# Side-chain swaps in a minibinder for lumazine synthase

The starting design is an 87-residue helical minibinder that lays its fourth and fifth helices against 6,7-dimethyl-8-ribityllumazine synthase from Geomicrobium. All structures and binding changes here are computed predictions, not lab measurements.

Target sequence: MTTIQGSVVGTNKKVAIIKARFNEFITNQLHEGALAILGQHDVQDDHIDTIVVPGAVEIVYAAKQAVESGHYDGVITIGAVIRGETPHFDYVCNIVSSGITQLNTRENSNCPVVFGVITTNTNEEAIARTGIKHDNQGSAAARAVLEMINLDVKQHSTALM

Starting binder: SDEAGIAAAEKMLEENPELKALFDELREKSGLDALFQDFLKAGTDQQKVIKAVAKIEAAVGAQGDEEIEDLLEKFMVALLEVLKKNQ

Computed backbone of the complex, before any changes:
Amino acid sequence: MTTIQGSVVGTNKKVAIIKARFNEFITNQLHEGALAILGQHDVQDDHIDTIVVPGAVEIVYAAKQAVESGHYDGVITIGAVIRGETPHFDYVCNIVSSGITQLNTRENSNCPVVFGVITTNTNEEAIARTGIKHDNQGSAAARAVLEMINLDVKQHSTALM
Amino acid sequence: SDEAGIAAAEKMLEENPELKALFDELREKSGLDALFQDFLKAGTDQQKVIKAVAKIEAAVGAQGDEEIEDLLEKFMVALLEVLKKNQ
């Protein structure tokens, strides 16, 4: 039995962060958590670009642009959708999740896109995800993008040397 | 100015009694007086408020006191509700 897992080493990796302004008090805290983790794993500041969009729906378009640019090893998406702020909560959540799924399943994609958009029923649940009593979900997304950047299913046999 | 920021923040706290009560208790129990003073200096500048809160959050997390962490969570929820109401 072989276990294959990407490391969290960020040396020389270029990362795009797509950050929605909607719920900025939340999304900025998620963003700070992501930046802290990327820095802890040696991603240089000048290798991190933050691309700001109006809301969660716009994340997919910007993430697609980042993937297609060929400049990034991975993309983190950051947003906050809280039920009751729009009558279209379920549609917004579905647009984002479907869009990110499509980006990750495209032929020849070598740029993982990590889902760091929180979707909650209450303000309390959203605040809990910013790093007080629970892990900061932006931090979790940054760890995940590094693991996915470094995941090499096709060449795992070389790691035994 | 710092004085103008403090006056604006104190007005916001006085207009929102639940937030003020949480601010006062959190400041007293955490002992992070300088960080809460920096929060007051941020006034109504949303970017400065966000940065000040992030520093308070990091410092409270480093203390590892669950009662203070619960109080910070309540403070942040109340603050979020005030910020949304003012927009």
């Amino acid at each position: 039995m072989t276990t294959i897992q990407g490391s969290v080493v960020g040396t020389n990796k270029k990362v795009a962060i797509i950050k929605a302004r909607f719920n900025e008090f939340i999304t900025n805290q998620l963003h700070e958590g992501a930046l802290a983790i990327l820095g802890q794993h040696d991603v240089q500041d000048d290798h991190i670009d933050t691309i700001v969009v109006p809301g969660a729906v716009e994340i997919v378009y910007a993430a697609k642009q980042a993937v297609e640019s060929g400049h990034y090893d991975g993309v983190i998406t950051i947003g906050a959708v809280i039920r009751g702020e729009t009558p279209h909560f379920d549609y917004v959540c579905n647009i984002v999740s479907s869009g990110i799924t499509q980006l990750n399943t495209r032929e020849n994609s070598n740029c993982p896109v990590v889902f760091g958009v929180i979707t909650t029923n209450t303000n309390e649940e959203a605040i809990a995800r910013t790093g007080i009593k629970h892990d900061n979900q932006g931090s979790a997304a940054a760890r995940a993008v590094l693991e996915m950047i470094n995941l090499d299913v096709k060449q795992h046999s070389t790691a035994l040397m | 100015s710092d004085e103008a920021g403090i006056a604006a923040a104190e007005k916001m706290l006085e207009e929102n009694p639940e937030l003020k009560a949480l601010f006062d208790e959190l400041r007293e129990k955490s002992g992070l007086d300088a960080l809460f003073q920096d929060f007051l200096k941020a006034g109504t500048d949303q970017q400065k408020v966000i940065k000040a809160v992030a520093k308070i959050e990091a410092a409270v997390g480093a203390q590892g006191d669950e009662e203070i962490e619960d109080l910070l969570e309540k403070f942040m929820v109340a603050l979020l509700e005030v910020l949304k109401k003012n927009q």

On helix 5, the binder's M76, V77 and L80 cover a hydrophobic patch formed by the target's F25, I26, I127 and I132, while binder D70 and E73 pair with target K133. Helix 4 runs alongside, touching target E24, F25, N28 and I132. Each mutant is compared with the reference, meaning the best design so far.

## E to D at position 73, V to K at 77, L to P at 80

Would these swaps change how the binder holds the target? Yes, it is predicted to bind far more weakly. The mutant has no reliable pose, so its contacts cannot be read. Proline probably disrupts helix 5 where L80 met target F25, I26, N123 and I127, and lysine brings charge to the hydrophobic patch, but the effects cannot be separated.

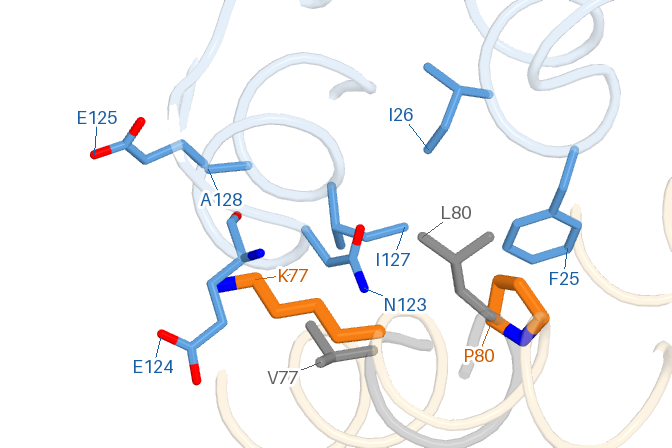
L to P at position 80 and V to K at 77, overlaid on the earlier pose near target F25 and I127, with old side chains gray, new ones orange and target residues blue. Here and below, any dashes link polar atoms that lie close in one sampled model; a bond that most other predictions lack is treated as absent in the text.

## V to N at position 77

Does this mutant show enhanced affinity? No, predicted affinity is greatly diminished. Valine rested against target E124 and I127, and with asparagine the binder finds no convincing placement. A polar side chain with little liking for helices plausibly suits this spot poorly.

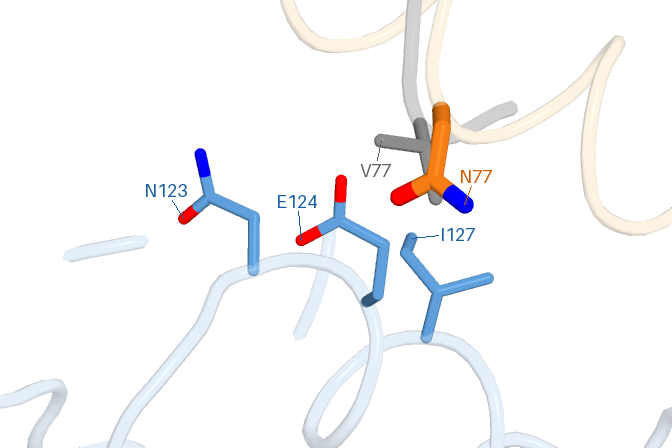
V to N at position 77, beside target N123, E124 and I127.

## I to V at position 50

Which way does this swap shift predicted affinity? Sharply upward, making this mutant the reference. Isoleucine touched target F25 and N28, whereas the smaller valine touches N28 and E32. Binder K51 gains a salt bridge to target E32, although binder E57 loses its hold on target I132 and binder E73 its bridge to K133. Removing one carbon may let helix 4 settle more comfortably.

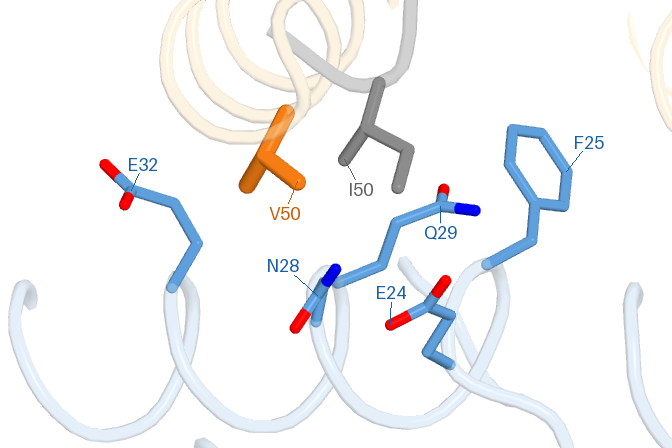
I to V at position 50, near target F25, N28 and E32.

## E to L at position 57, G to K at 61, M to Q at 76

Would dropping this mutant mean missing a better binder? No, predicted binding declines. The new L57 touches target G131 and I132, and the new K61 hydrogen-bonds to the G131 backbone. Binder Q76 bonds to target Q29 but gives up methionine's contact with F25. That lost hydrophobic packing may outweigh the gains, though no swap is isolated.

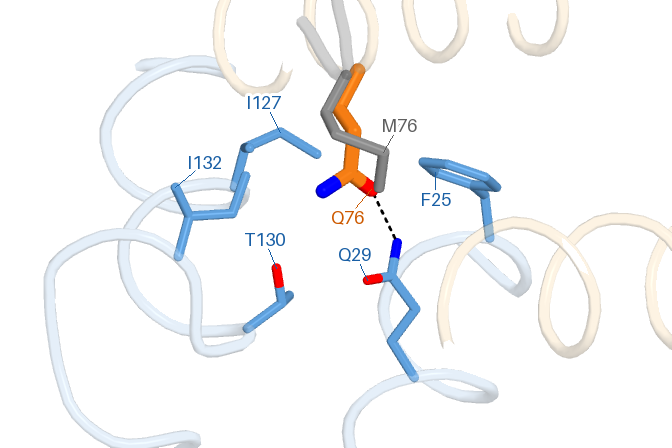
M to Q at position 76, among target F25, Q29, I127 and I132.

## E to K at position 57, E to F at 73, K to Q at 84

Would this trio bind any differently from the reference? Yes, it is predicted to bind more strongly, and all three swaps carry forward. Where binder E73 touched only target I132, phenylalanine spreads across E124, I127, A128, I132 and K133. Binder K57 hydrogen-bonds to target Q29 and T130. Binder Q84 keeps the bond to target N123 and turns a salt bridge with target E85 into a hydrogen bond. Broader packing and new polar contacts could both contribute.

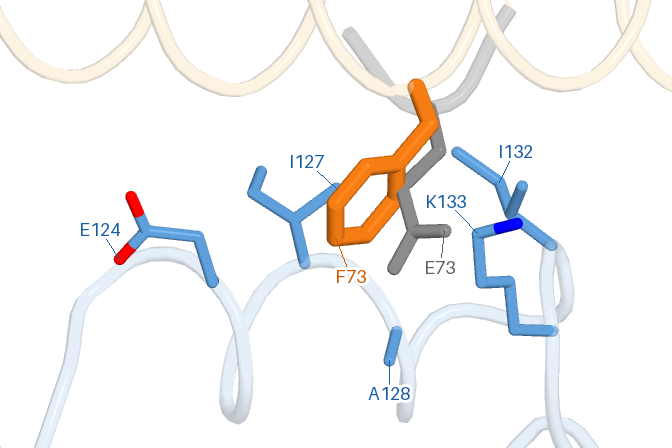
E to F at position 73, against target E124, I127, A128, I132 and K133.

## D to E at position 70

Is affinity enhanced in this mutant? No, the prediction is comparable, so aspartate stays. Both acids form a salt bridge with target K133, whose flexible side chain can probably accommodate either length.

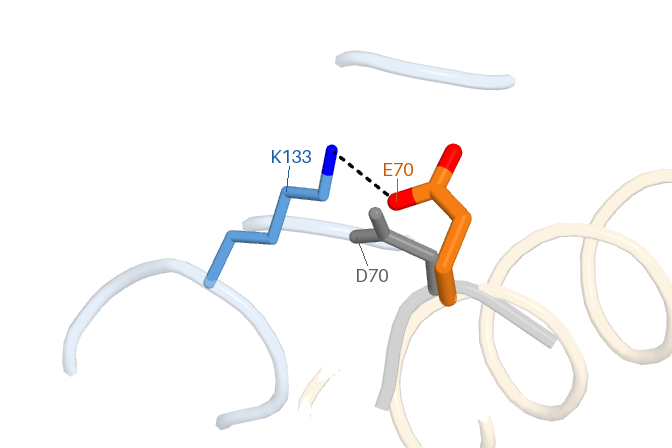
D to E at position 70, with target K133.

## E to M at position 69, M to V at 76, V to N at 77

In which direction do these swaps move affinity? Downward, according to the prediction. Binder M69 gains packing against target I132, and positions 76 and 77 keep their partners, but binder Q84 loses its bond to target N123. Shorter V76 and polar N77 may cover the hydrophobic patch less well. The pose survives this time, so the harm from asparagine may depend on its surroundings.

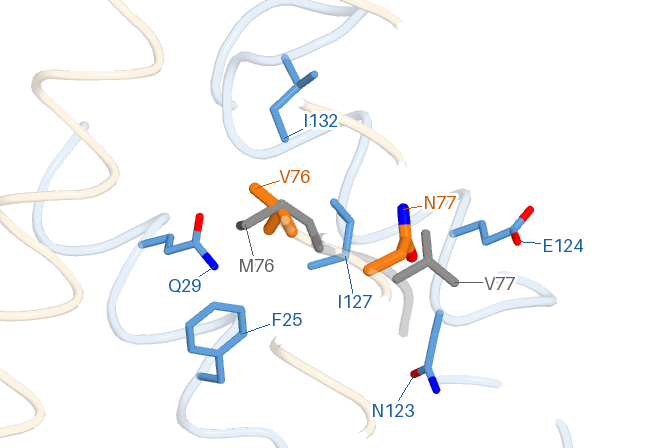
M to V at position 76 and V to N at 77, near target F25, E124, I127 and I132.

## V to A at position 49, K to Q at 57, L to V at 83

Would skipping this mutant cost us a better binder? No, predicted binding is about the same, and the reference stands. Alanine loses only a glancing contact with target F25, which binder V83 still reaches. Binder Q57 keeps contact with target I132 and the T130 backbone, suggesting that lysine's other hydrogen bonds are dispensable.

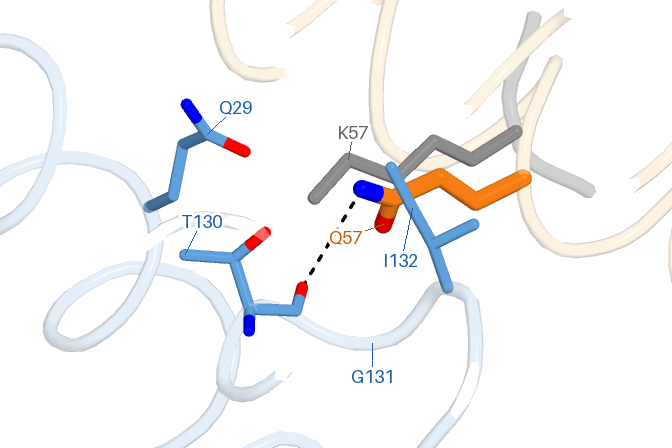
K to Q at position 57, near target Q29, T130 and I132.

## L to F at position 83

Would this swap alter binding? No, the prediction is essentially unchanged, and the swap is set aside. Both side chains lie against target F25. Binder Q46 and Q87 gain hydrogen bonds to the target backbone at F25 and N23, respectively, without evident benefit.

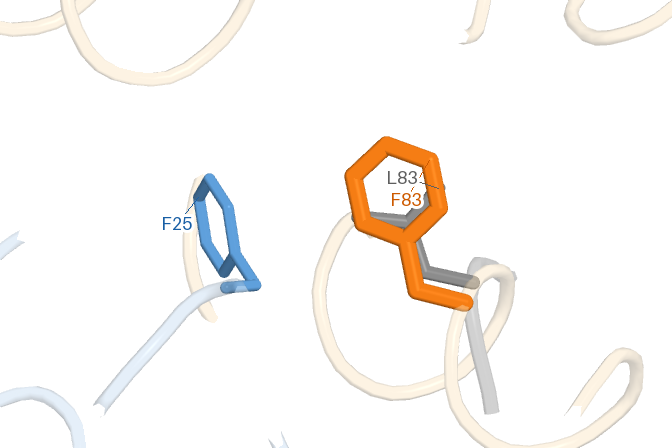
L to F at position 83, beside target F25.

## L to H at position 72

Does this mutant improve on the reference's affinity? No, computed affinity is comparable, so the reference stays. Leucine has no stable target contact in the reference, while histidine reaches target I132. Other binder residues already cover that side chain, so another contact may add little.

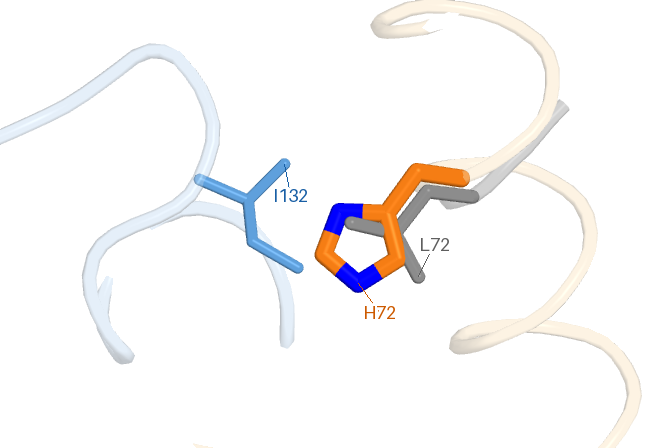
L to H at position 72, beside target I132.

## L to I at position 80

Where does this swap send predicted affinity? Steeply downward. Isoleucine touches the same target residues as leucine, F25, I26, N123 and I127, so the contacts do not explain the drop. Because it branches closer to the backbone, it may fit the hollow, or the helix, less well.

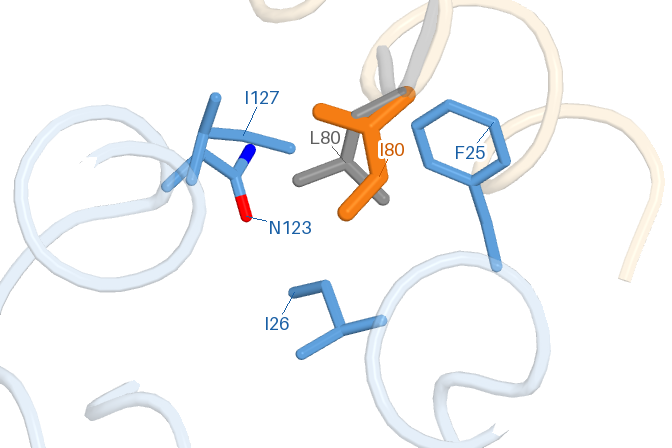
L to I at position 80, among target F25, I26, N123 and I127.

## D to Q at position 70, L to W at 83, Q to M at 87

Would leaving this mutant out mean overlooking a better binder? No, modelled binding weakens. At binder position 70, the salt bridge to target K133 becomes a hydrogen bond. Tryptophan, perhaps too bulky, loses leucine's contact with target F25, and methionine loses glutamine's light touch on target F22 and N23. Any of these could matter.

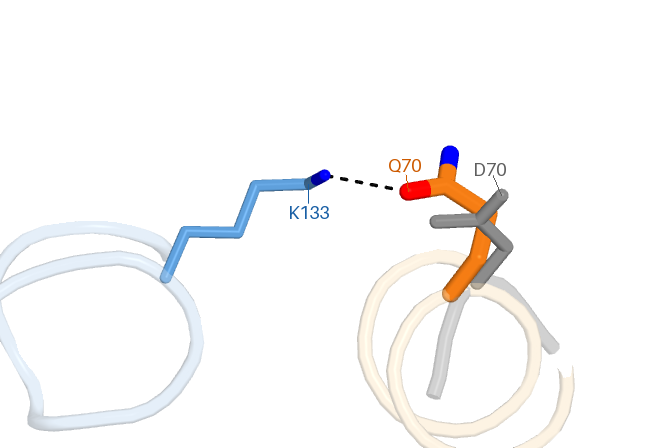
D to Q at position 70, with target K133.

## G to E at position 61, L to H at 72, L to F at 83

Would these swaps together change binding? Yes, it is predicted to strengthen, and this mutant becomes the reference. Binder E61 only grazes target G131, while binder H72 and F83 meet target I132 and F25, respectively. Binder Q87 now hydrogen-bonds to both the backbone and side chain of target N23, although binder K57 loses its bond to target Q29. Neither H72 nor F83 helped alone, so the gain may come from E61 or from the combination.

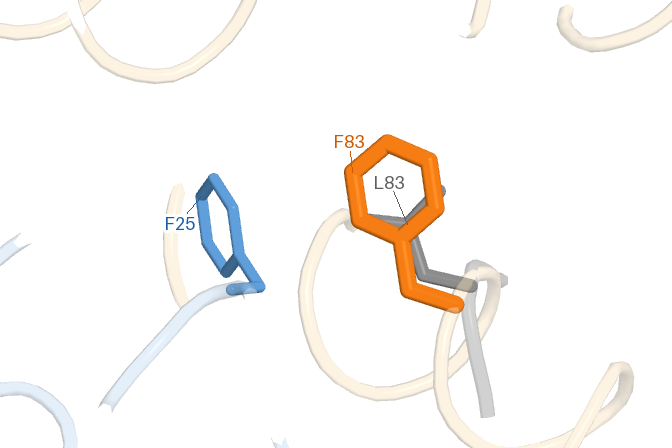
L to F at position 83, shown with target F25.

## Q to I at position 87

Does this swap enhance affinity? No, predicted affinity is diminished. The binder's terminal glutamine lay against target F22 and bonded to N23. Isoleucine's side chain cannot form hydrogen bonds and makes no lasting contact, which likely explains the loss.

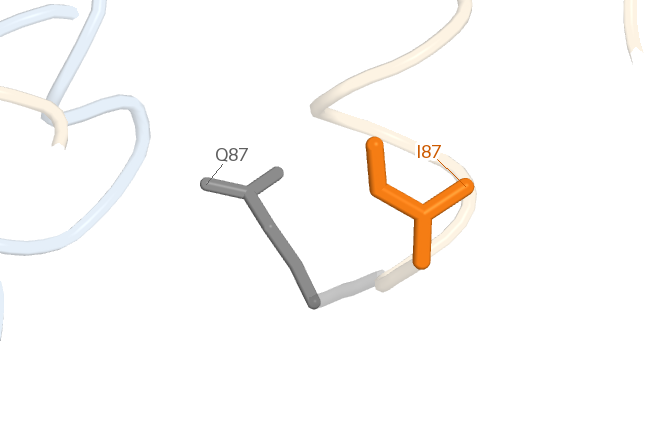
Q to I at position 87, with the old binder overlaid on the new pose and no target residue close enough to draw.

## Q to V at position 87

Which way does affinity move with valine here? Downward, in the prediction. Valine also loses the contacts with target F22 and N23, suggesting that this position benefits from glutamine's reach and polar tip.

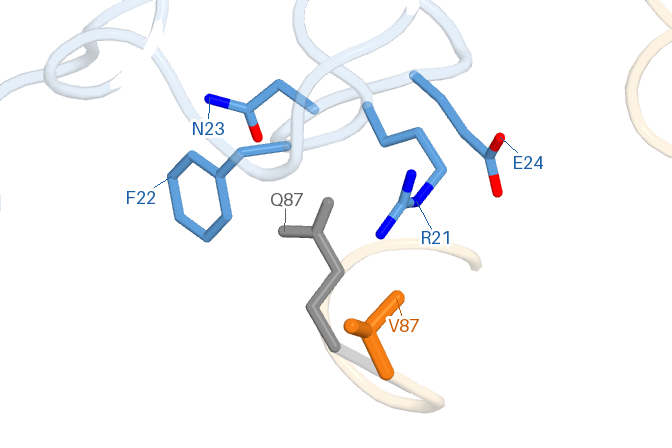
Q to V at position 87, near target R21, F22, N23 and E24.

## A to S at position 9, A to S at 34, T to V at 44

Would discarding this mutant sacrifice a better binder? No, it is expected to bind about the same, and the reference stands. These positions lie in the binder's first helix, third helix and a loop, and none holds a target contact before or after.

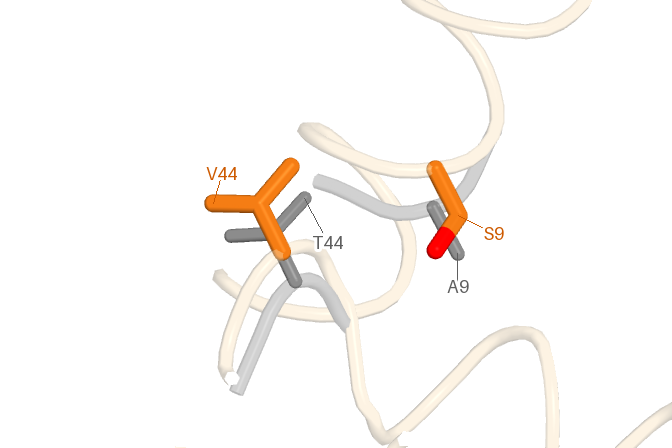
A to S at position 9 and T to V at 44, with no target residue close enough to draw.

## The best design and what the target wants

The best design combines V50, K57, E61, H72, F73, F83 and Q84. It has a confidently modelled interface and is predicted to bind far better than the start.

Final binder: SDEAGIAAAEKMLEENPELKALFDELREKSGLDALFQDFLKAGTDQQKVVKAVAKIKAAVEAQGDEEIEDLHFKFMVALLEVFQKNQ

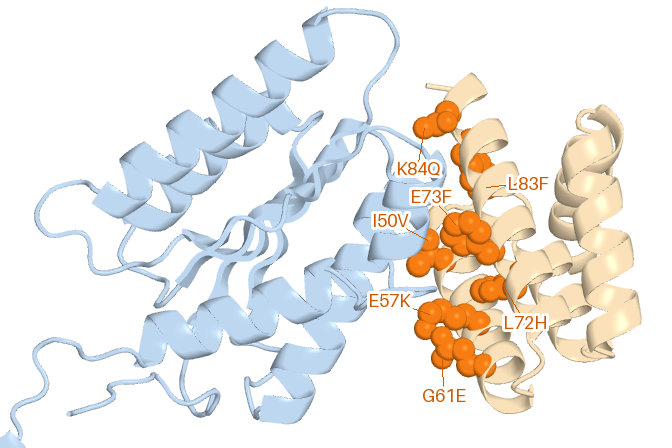
The final complex, with the target pale blue, the binder pale orange and side chains that differ from the start as orange spheres.

The predictions favor a hydrophobic helix face over target F25, I26, I127 and I132. On the binder, that means leucine at 80 and valine at 77, with methionine at 76 and phenylalanine at 73 supported only by combined swaps. On the neighboring helix, valine at 50 is strongly preferred to isoleucine.

Around that core, they favor polar partners: an acid at binder position 70 for target K133, binder K51 for target E32, a hydrogen-bonding side chain at 84 for target N123, and glutamine at 87 for target N23. Binder positions 57, 72 and 83 allow some variety.

They argue against isoleucine at 80, polar residues at 77 and hydrophobic residues at 87. Proline at 80 and tryptophan at 83 are also suspect, though each appears only alongside other swaps. In the core, shape seems to matter as much as hydrophobicity, since even leucine's isomer is a poor substitute.